Side-chain swaps in a nanobody against human peptidyl-prolyl cis-trans isomerase A-like 4G

The target was human peptidyl-prolyl cis-trans isomerase A-like 4G.

Target sequence: MVNSVIFFDITVDGKPLGRISIKQFADKIPKTAENFRALSTGEKGFRYKGSCFHRIIPGFMCQGGDFTHPNGTGDKSIYGEKFDDENLIRKHTGSGILSMANAGPNTNGSQFFICTAKTEWLDGKHVAFGKVKERVNIVEAMEHFGYRNSKTSKKITIADCGQF

Starting nanobody, numbered sequentially along the chain: QVQLVESGGGLVQAGGSLRLSCAASGFDLSYAPIAWFRRAPGKEREFVAAIDADDGSTYYADSVKGRFTISRDHAKNTVSLQMNSLRPEDTAVYYCAAKVIFANGYDDESAYDYWGQGTRVTVSA

Here is the predicted structure of the unmutated complex.
């Protein structure tokens, strides 16, 4: 299993913010990593490109990955609507951790979050499967556009994404 | 370490009102969608109301719409359920529940990670 590296080119109201690189733990969590990789390349015909980080909470995380509804009400994996928690061993240890959003046990789809703090109370409840490798400061910059009530001050978009 | 504690339950006559409160320790509940569920004697637990952390949108079971109001107090780190025009069929143990990273399914009890111990509401005829 090769640990893939994914890029996201982030824009703020259409203006470039920067590129982040994300390392996945595909050798340990291959099914979850493959879902994220394929949604990043778009090879299945649906993809993260053009989708938004719809929920940004300063001091906590940035959540995105809903390419079906830009408001977080949709969710779809490359395996169907949902797939099981592959393993829950990895911990939410700090800024840059990539993990799956869900609607309870075994409900992974396409939505994910990137931590901007240690969130250990999510351990055992969300599949952590990667980490921002370079440019975590870009994720921290995205954080500044968030509000607790889901309103972002600017539209934060994955303008381009793929695999290295 | 996350704990949810409900309060405000009790005995009330039909047509009366109660206000339930859900308090949290161990993290900031203002980040979390919060829901109330209830379990009547001999019945399965059912959804009552939810409030979204992000935009404050509220959702209600059909059986309580217009009578119950869910609200959030960020300063106190609490969520409240104002229950008006109570009926005997509202008699139940009421639970608050939280899910912080949420993809969908406000009314599905399996979506929620953290639960209080419940507070009993009895509505007499």

Nothing described here was measured; every structure and every effect on binding was computed.

The first design combined Y31->I in CDR1, A53->Y in CDR2, and K99->L and I101->M in CDR3. If these swaps were made, the prediction ran, the nanobody would bind worse than the starting design, which remained the incumbent. Originally, binder I101 sat in a largely hydrophobic pocket formed by target F60, M61, A101, F113, L122 and H126. Binder Y31 lay against target I57, F60 and R148, binder K99 hydrogen-bonded to target N102, and binder A53 made only marginal contact. The variant could not be placed reliably, and no single swap could be blamed.

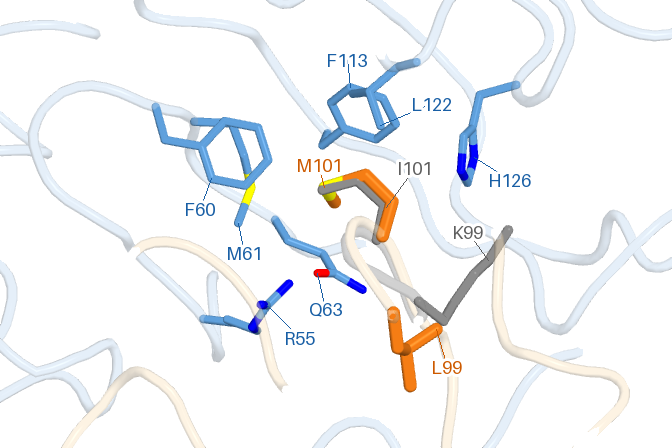
I101->M and K99->L near target R55, F60, M61 and F113, with old side chains in gray, new ones in orange and target residues in blue. Dashes in these pictures mark polar contacts in a single prediction; only those that persist from model to model count as bonds in the text.

The second design carried A111->N in CDR3. The computed guess was that it left binding unchanged, and it was not kept. The binder's alanine had rested against A103 in a target loop. The model gave no dependable arrangement for the asparagine variant, so what the polar amide did there remained unknown.

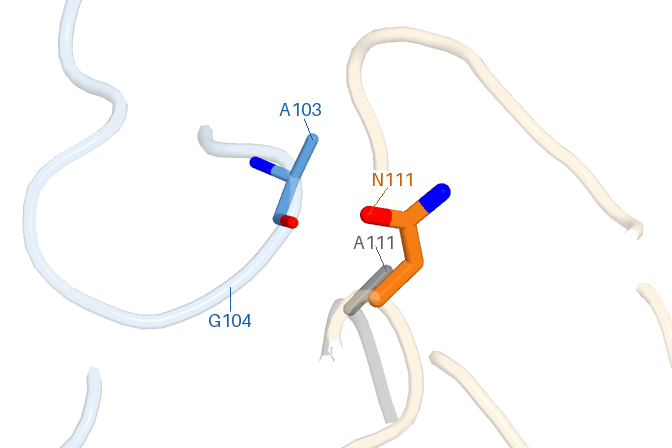
A111->N beside target A103 and G104.

With F102->I, also in CDR3, predicted binding stayed put, and so did the incumbent. Binder F102 had hydrogen-bonded to target Q63 through its backbone, something isoleucine could also do. That might explain the tolerance, although the variant's placement was too uncertain to confirm it.

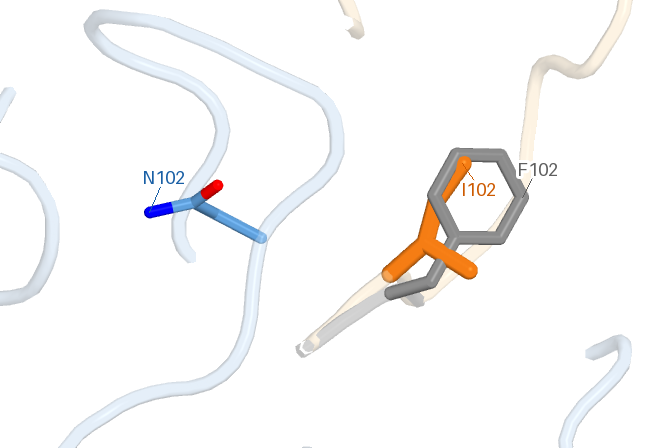
F102->I beside target N102.

The CDR3 swaps A103->R, N104->H and A111->W together appeared beneficial to predicted binding, and this design became the incumbent. Binder R103 kept the alanine's backbone hydrogen bond to target N102 while reaching further, forming a salt bridge with target D75 and hydrogen bonds to the backbone of target E81 and T107. A long, positive side chain seemed well suited to these loops, with their carboxylate and carbonyl oxygens. Binder H104 settled against target T73, which the asparagine had only grazed, and binder W111 retained the contact with target A103. This design alone could not apportion the credit.

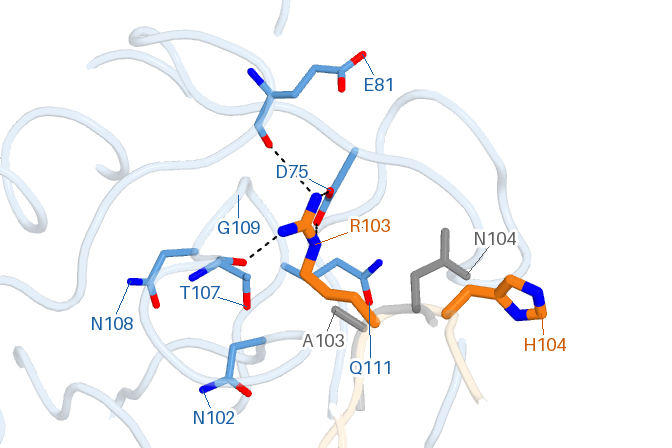
A103->R and N104->H with target D75, E81, N102, T107 and Q111.

The F102->Y variant's predicted affinity for the target increased, and the swap was carried forward. Like the phenylalanine in the incumbent, the tyrosine lay against target R55 and bonded through its backbone to target Q63. Elsewhere, binder S30 gained a hydrogen bond to target R148, while binder F27 left target F60. The local contacts did not explain why the added hydroxyl helped.

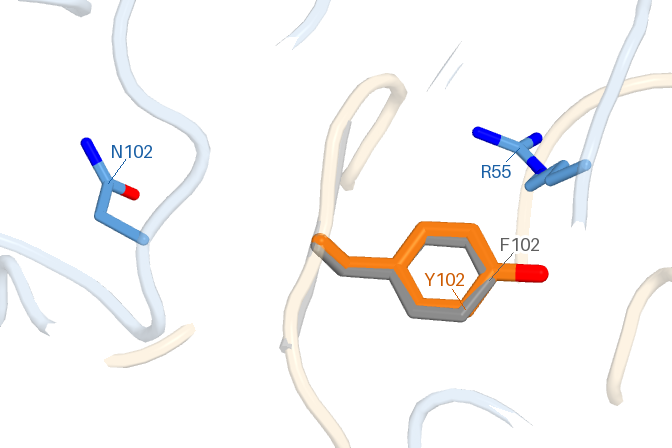
F102->Y beside target R55 and N102.

The next design made the reversion R103->A. Its modelled interface was likely worse than that of the incumbent, so arginine stayed. Alanine preserved the backbone bond to target N102 but lost the salt bridge to target D75, the bond to target T107 and the contacts with target A101 and Q111. Because the swap was made alone, it supported the inference that the arginine side chain contributed in its own right.

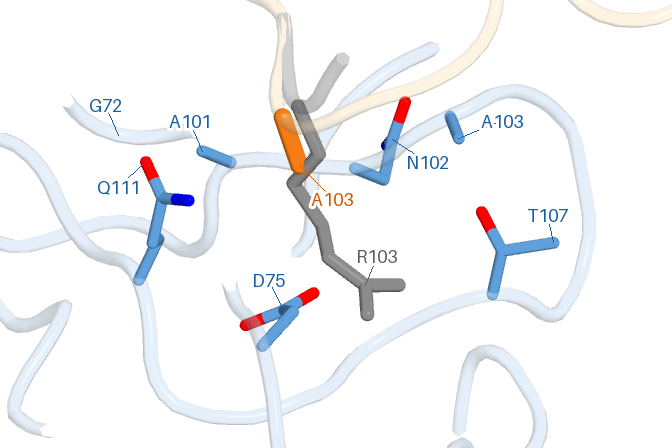
R103->A among target D75, A101, N102, T107 and Q111.

If D113->Y was made, near the end of CDR3, the nanobody was expected to bind far worse, and the swap was dropped. The aspartate had lain against target K125 and formed a backbone hydrogen bond with it. An acidic residue is a natural neighbor for lysine, but without a trustworthy model of the variant, the loss of charge could not be separated from a poor fit of the tyrosine.

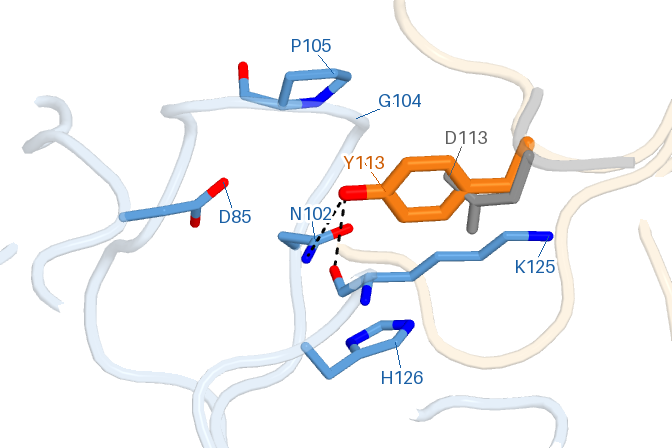
D113->Y near target G104, P105, K125 and H126.

Another design combined V100->F, Y102->I, R103->A and H104->G in CDR3. The computed guess was that the set weakened binding, and the incumbent stood. Binder F100 reached target W121 and L122, whereas valine had touched target F60. However, binder I102 lost the tyrosine's contact with target R55, binder A103 lacked the bridge to target D75, and binder G104 only brushed target T73. Removing the arginine had already proved costly alone and plausibly accounted for part of the decline.

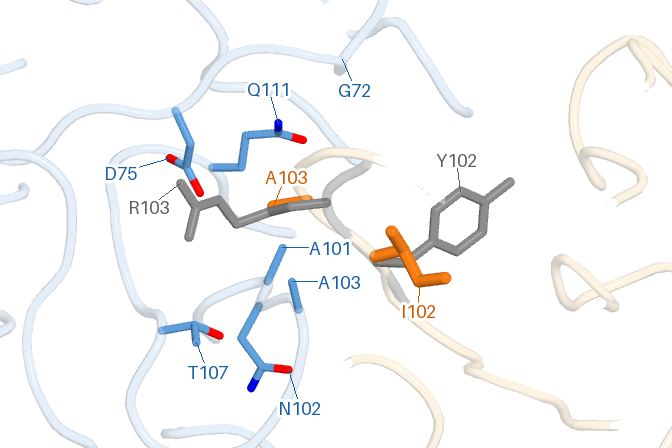
R103->A and Y102->I with target D75, N102, T107 and Q111.

With Y31->K, Y102->W, R103->V and W111->N, predicted binding went down sharply, and none was retained. The swaps replaced binder residues that had touched target I57, R55, D75 and A103, respectively. No credible bound arrangement emerged. Valine could not have supplied the arginine's salt bridge, but the share of each swap was unresolved.

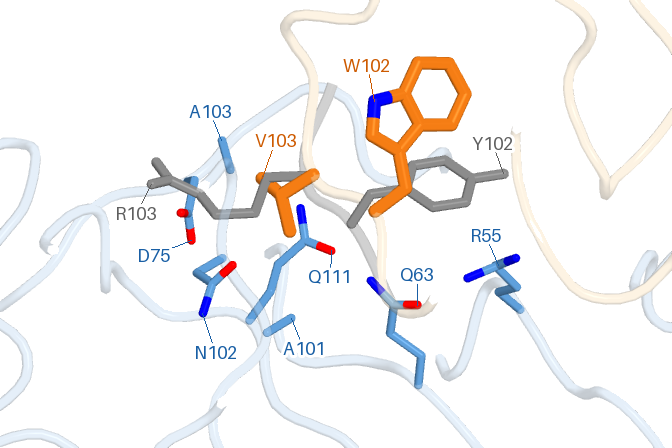
R103->V and Y102->W with target R55, Q63, D75 and N102.

S110->R in CDR3 appeared detrimental to predicted binding and was set aside. Both serine and arginine merely skirted the target loop of A103, G104 and P105. Elsewhere, binder D28 lost a salt bridge to target R148 and binder D54 a hydrogen bond to target S150, although other contacts formed. The cost may have been indirect, since the contacts at the swapped position did not account for it.

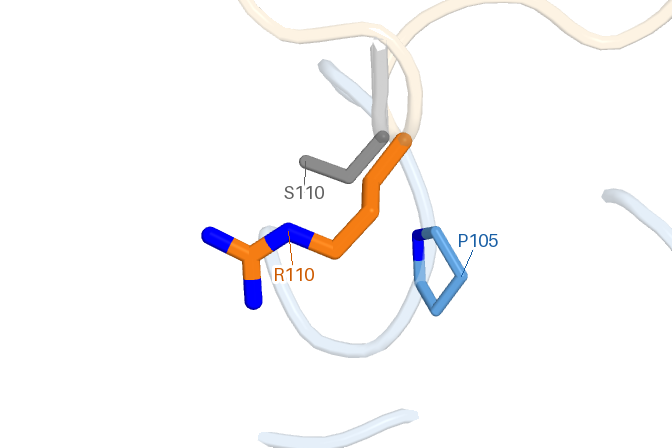
S110->R beside target P105.

The K99->R variant's computed affinity decreased greatly, so lysine remained. Binder K99 had hydrogen-bonded to target N102, and the arginine variant could not be positioned with confidence. Both side chains are positive, which suggested that charge alone was insufficient here and that the broader guanidinium group might fit poorly.

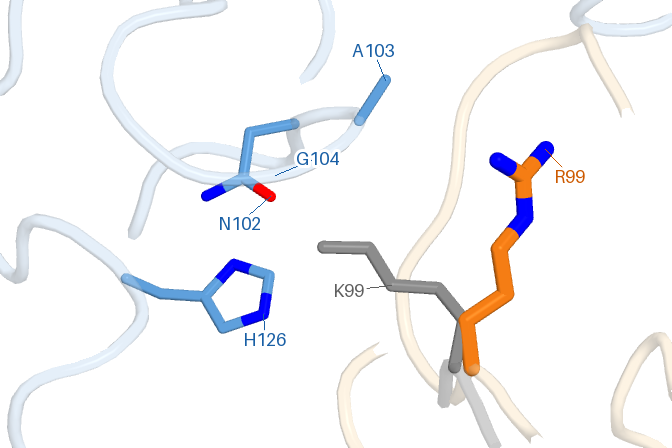
K99->R near target N102, A103, G104 and H126.

The following design joined P33->L in CDR1 to V100->F, H104->G and W111->A. Its modelled interface was likely better than that of the incumbent, which it replaced. Binder F100 kept the valine's backbone bond to target R55 and contact with target F60, and extended to the helical target residues W121 and L122. Binder Y31 also gained contact with target F60 and W121. Binder L33, like the proline, had no lasting target contact, binder G104 gave up target T73, and binder A111 still touched target A103. Fuller coverage of the hydrophobic patch was a plausible cause, though no swap was isolated.

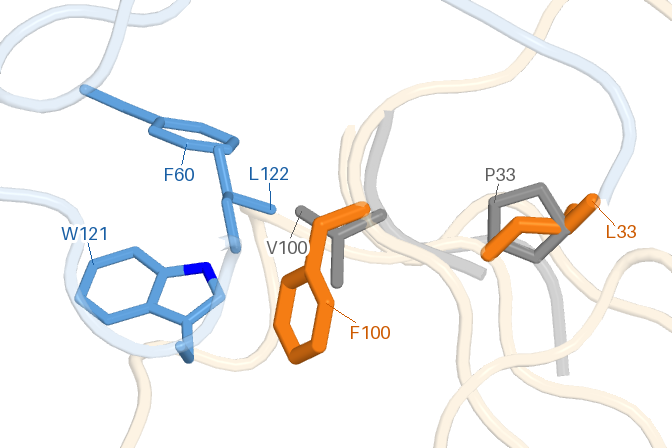
V100->F and P33->L with target F60, W121 and L122.

If Y114->I was made, at the end of CDR3, the nanobody was predicted to bind worse, and tyrosine was retained. It had hydrogen-bonded to the backbone of target W121 and rested against target K125, whereas isoleucine scarcely reached target W121. The shorter side chain, lacking both ring and hydroxyl, seemed unable to serve the two partners.

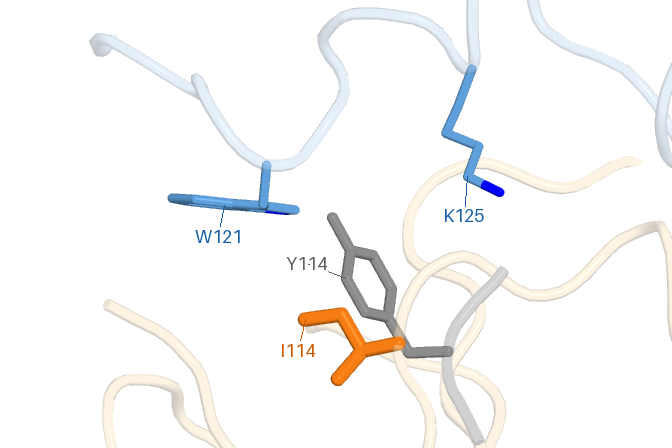
Y114->I beside target W121 and K125.

For I101->F, the computed guess was that binding weakened severely, and the incumbent was unchanged. Phenylalanine touched all the pocket residues that isoleucine had, and added contact and a backbone bond with target Q63. Its neighbors, however, lost ground: binder F100 left target F60, and binder Y102 lost both target R55 and its own bond to target Q63. The larger ring probably occupied the pocket at the price of displacing the surrounding loop.

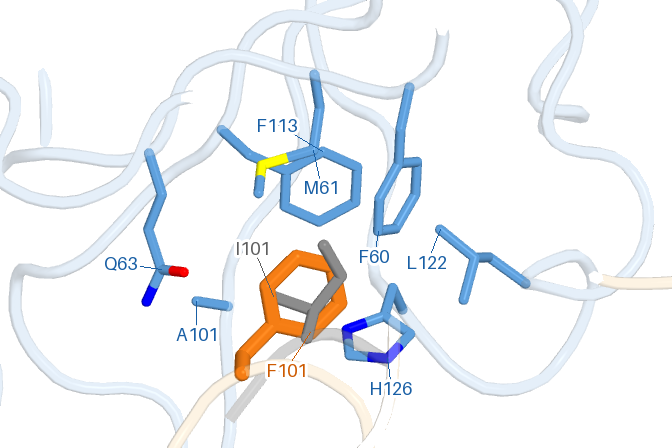
I101->F among target F60, M61, Q63, F113, L122 and H126.

With Y31->K, Y102->D, R103->V and A111->T, expected binding fell steeply, and the design was discarded. Binder D102 formed a salt bridge with target R55, but the backbone bonds from binder positions 31 and 100 to that arginine disappeared. Binder K31 also lost target I57 and G59, and binder V103 lost the bridge to target D75 and the bonds to target N102 and T107. Binder T111 still met target A103. New charge pairing apparently could not make up for these losses.

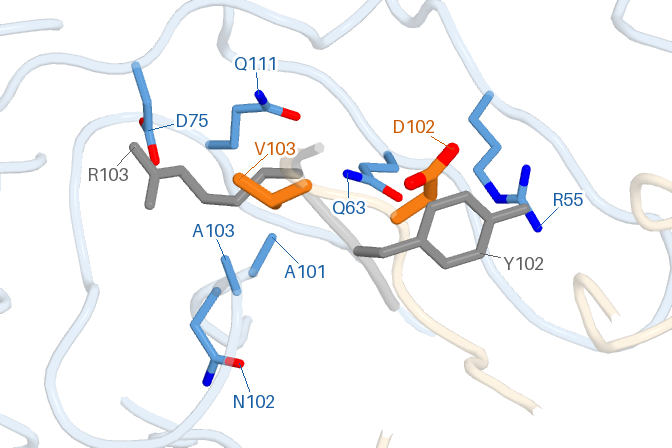
R103->V and Y102->D with target R55, Q63, D75 and N102.

D113->W appeared slightly beneficial to predicted binding, and this design became the incumbent. Tryptophan kept the aspartate's contact with target K125 and spread onto target G104 and P105. Elsewhere, binder D55 gained a salt bridge to target R148, and binder G104 a backbone bond to target G72. A negative charge was thus evidently dispensable at binder position 113. Since tyrosine had fared so badly in an earlier background, the small gain might reflect the particular fit of the indole or the changed surroundings.

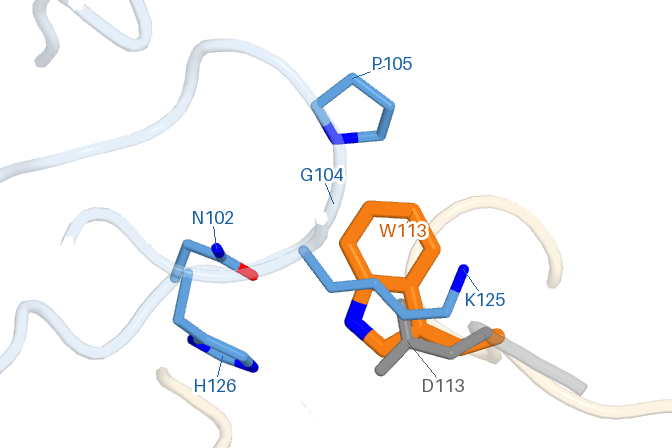
D113->W near target G104, P105 and K125.

The variant with F100->V, Y102->F and R103->G had a much lower predicted affinity and was not pursued. The nanobody shifted on the target, with binder F102 entering the pocket that binder I101 had occupied. Binder V100 still touched the hydrophobic patch but lost its backbone bond to target R55, and binder G103 made only fleeting contact. Replacing the anchoring arginine with flexible glycine may have let the loop slip out of register.

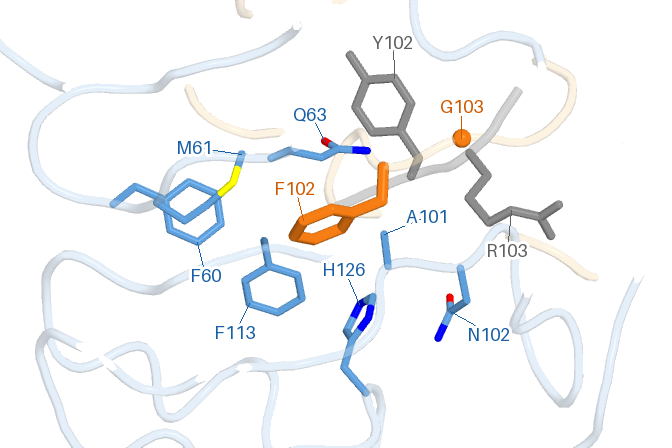
Y102->F and R103->G with target F60, M61, Q63, N102 and F113.

For L29->I, R103->P and W113->D, the modelled interface was likely far worse than that of the incumbent, which stayed. Neither residue at binder position 29, in CDR1, held a persistent target contact. Binder P103 still touched target D75 but, lacking both a charge and a backbone NH, formed neither the salt bridge nor the backbone bond to target N102. Binder D113 withdrew from target G104 and P105. As the tryptophan had brought only a slight gain, proline was the likeliest main cause.

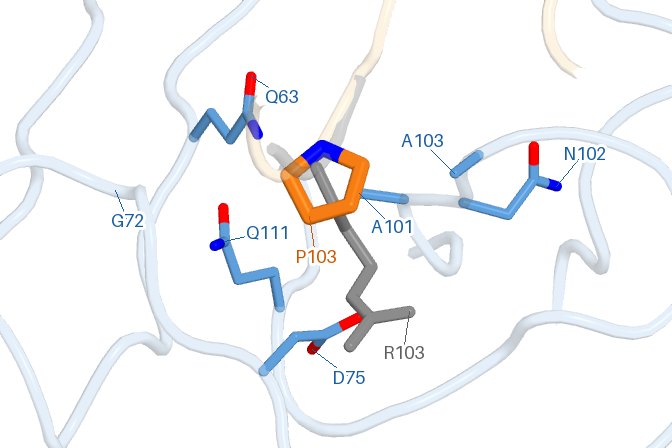
R103->P among target D75, N102, A103 and Q111.

If Y102->I was made, the nanobody was predicted to bind about equally well, and the incumbent was kept. Isoleucine preserved both the contact with target R55 and the backbone bond to target Q63. Binder D52 and D55 lost their salt bridges to target R148, while binder S30 gained a hydrogen bond to it. An aromatic ring seemed unnecessary at binder position 102 in this background.

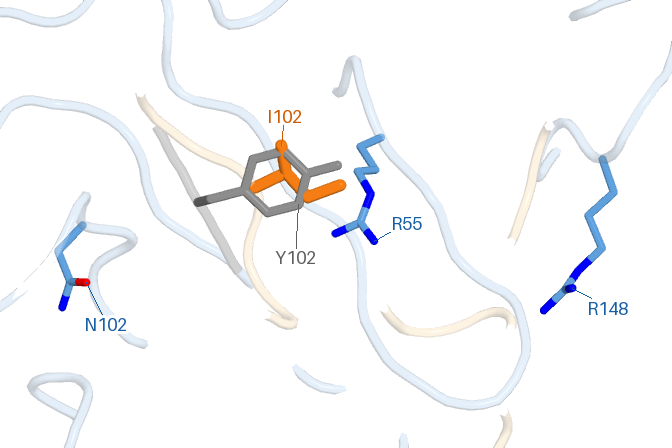
Y102->I near target R55, N102 and R148.

The best design overall was therefore the one that introduced D113->W. It differed from the start by P33->L, V100->F, F102->Y, A103->R, N104->G and D113->W, had a confidently modelled interface, and was predicted to bind far better.

Final sequence: QVQLVESGGGLVQAGGSLRLSCAASGFDLSYALIAWFRRAPGKEREFVAAIDADDGSTYYADSVKGRFTISRDHAKNTVSLQMNSLRPEDTAVYYCAAKFIYRGGYDDESAYWYWGQGTRVTVSA

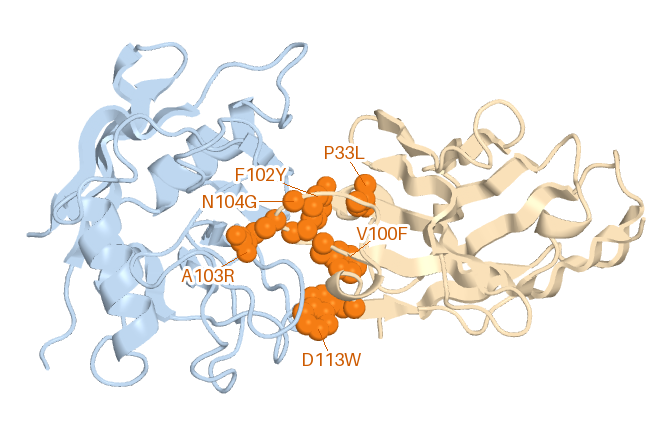
The whole final complex, with the target in pale blue, the binder in pale orange and side chains that differ from the start as orange spheres.

The predictions favored a binder whose CDR3 filled the target's hydrophobic pocket and was anchored on either side. At binder position 101, isoleucine suited the pocket far better than phenylalanine. Binder position 103 called for arginine, which paired with target D75 and bonded to the backbone of target N102 and T107. Phenylalanine at binder position 100 and tyrosine at 31 covered target F60 and W121 while their backbones held target R55, although both positions were changed only alongside other swaps. Binder position 102 was more permissive: tyrosine was preferred to phenylalanine, yet isoleucine matched each where it was compared, perhaps because the bond to target Q63 came from the backbone.

Around this core, the predictions favored lysine at binder position 99, tyrosine at 114 against target W121 and K125, and, by a small margin, tryptophan at 113. They disfavored arginine at binder positions 99 and 110, tyrosine at 113, isoleucine at 114, the bulkier phenylalanine in place of binder I101, and every design that gave up binder R103.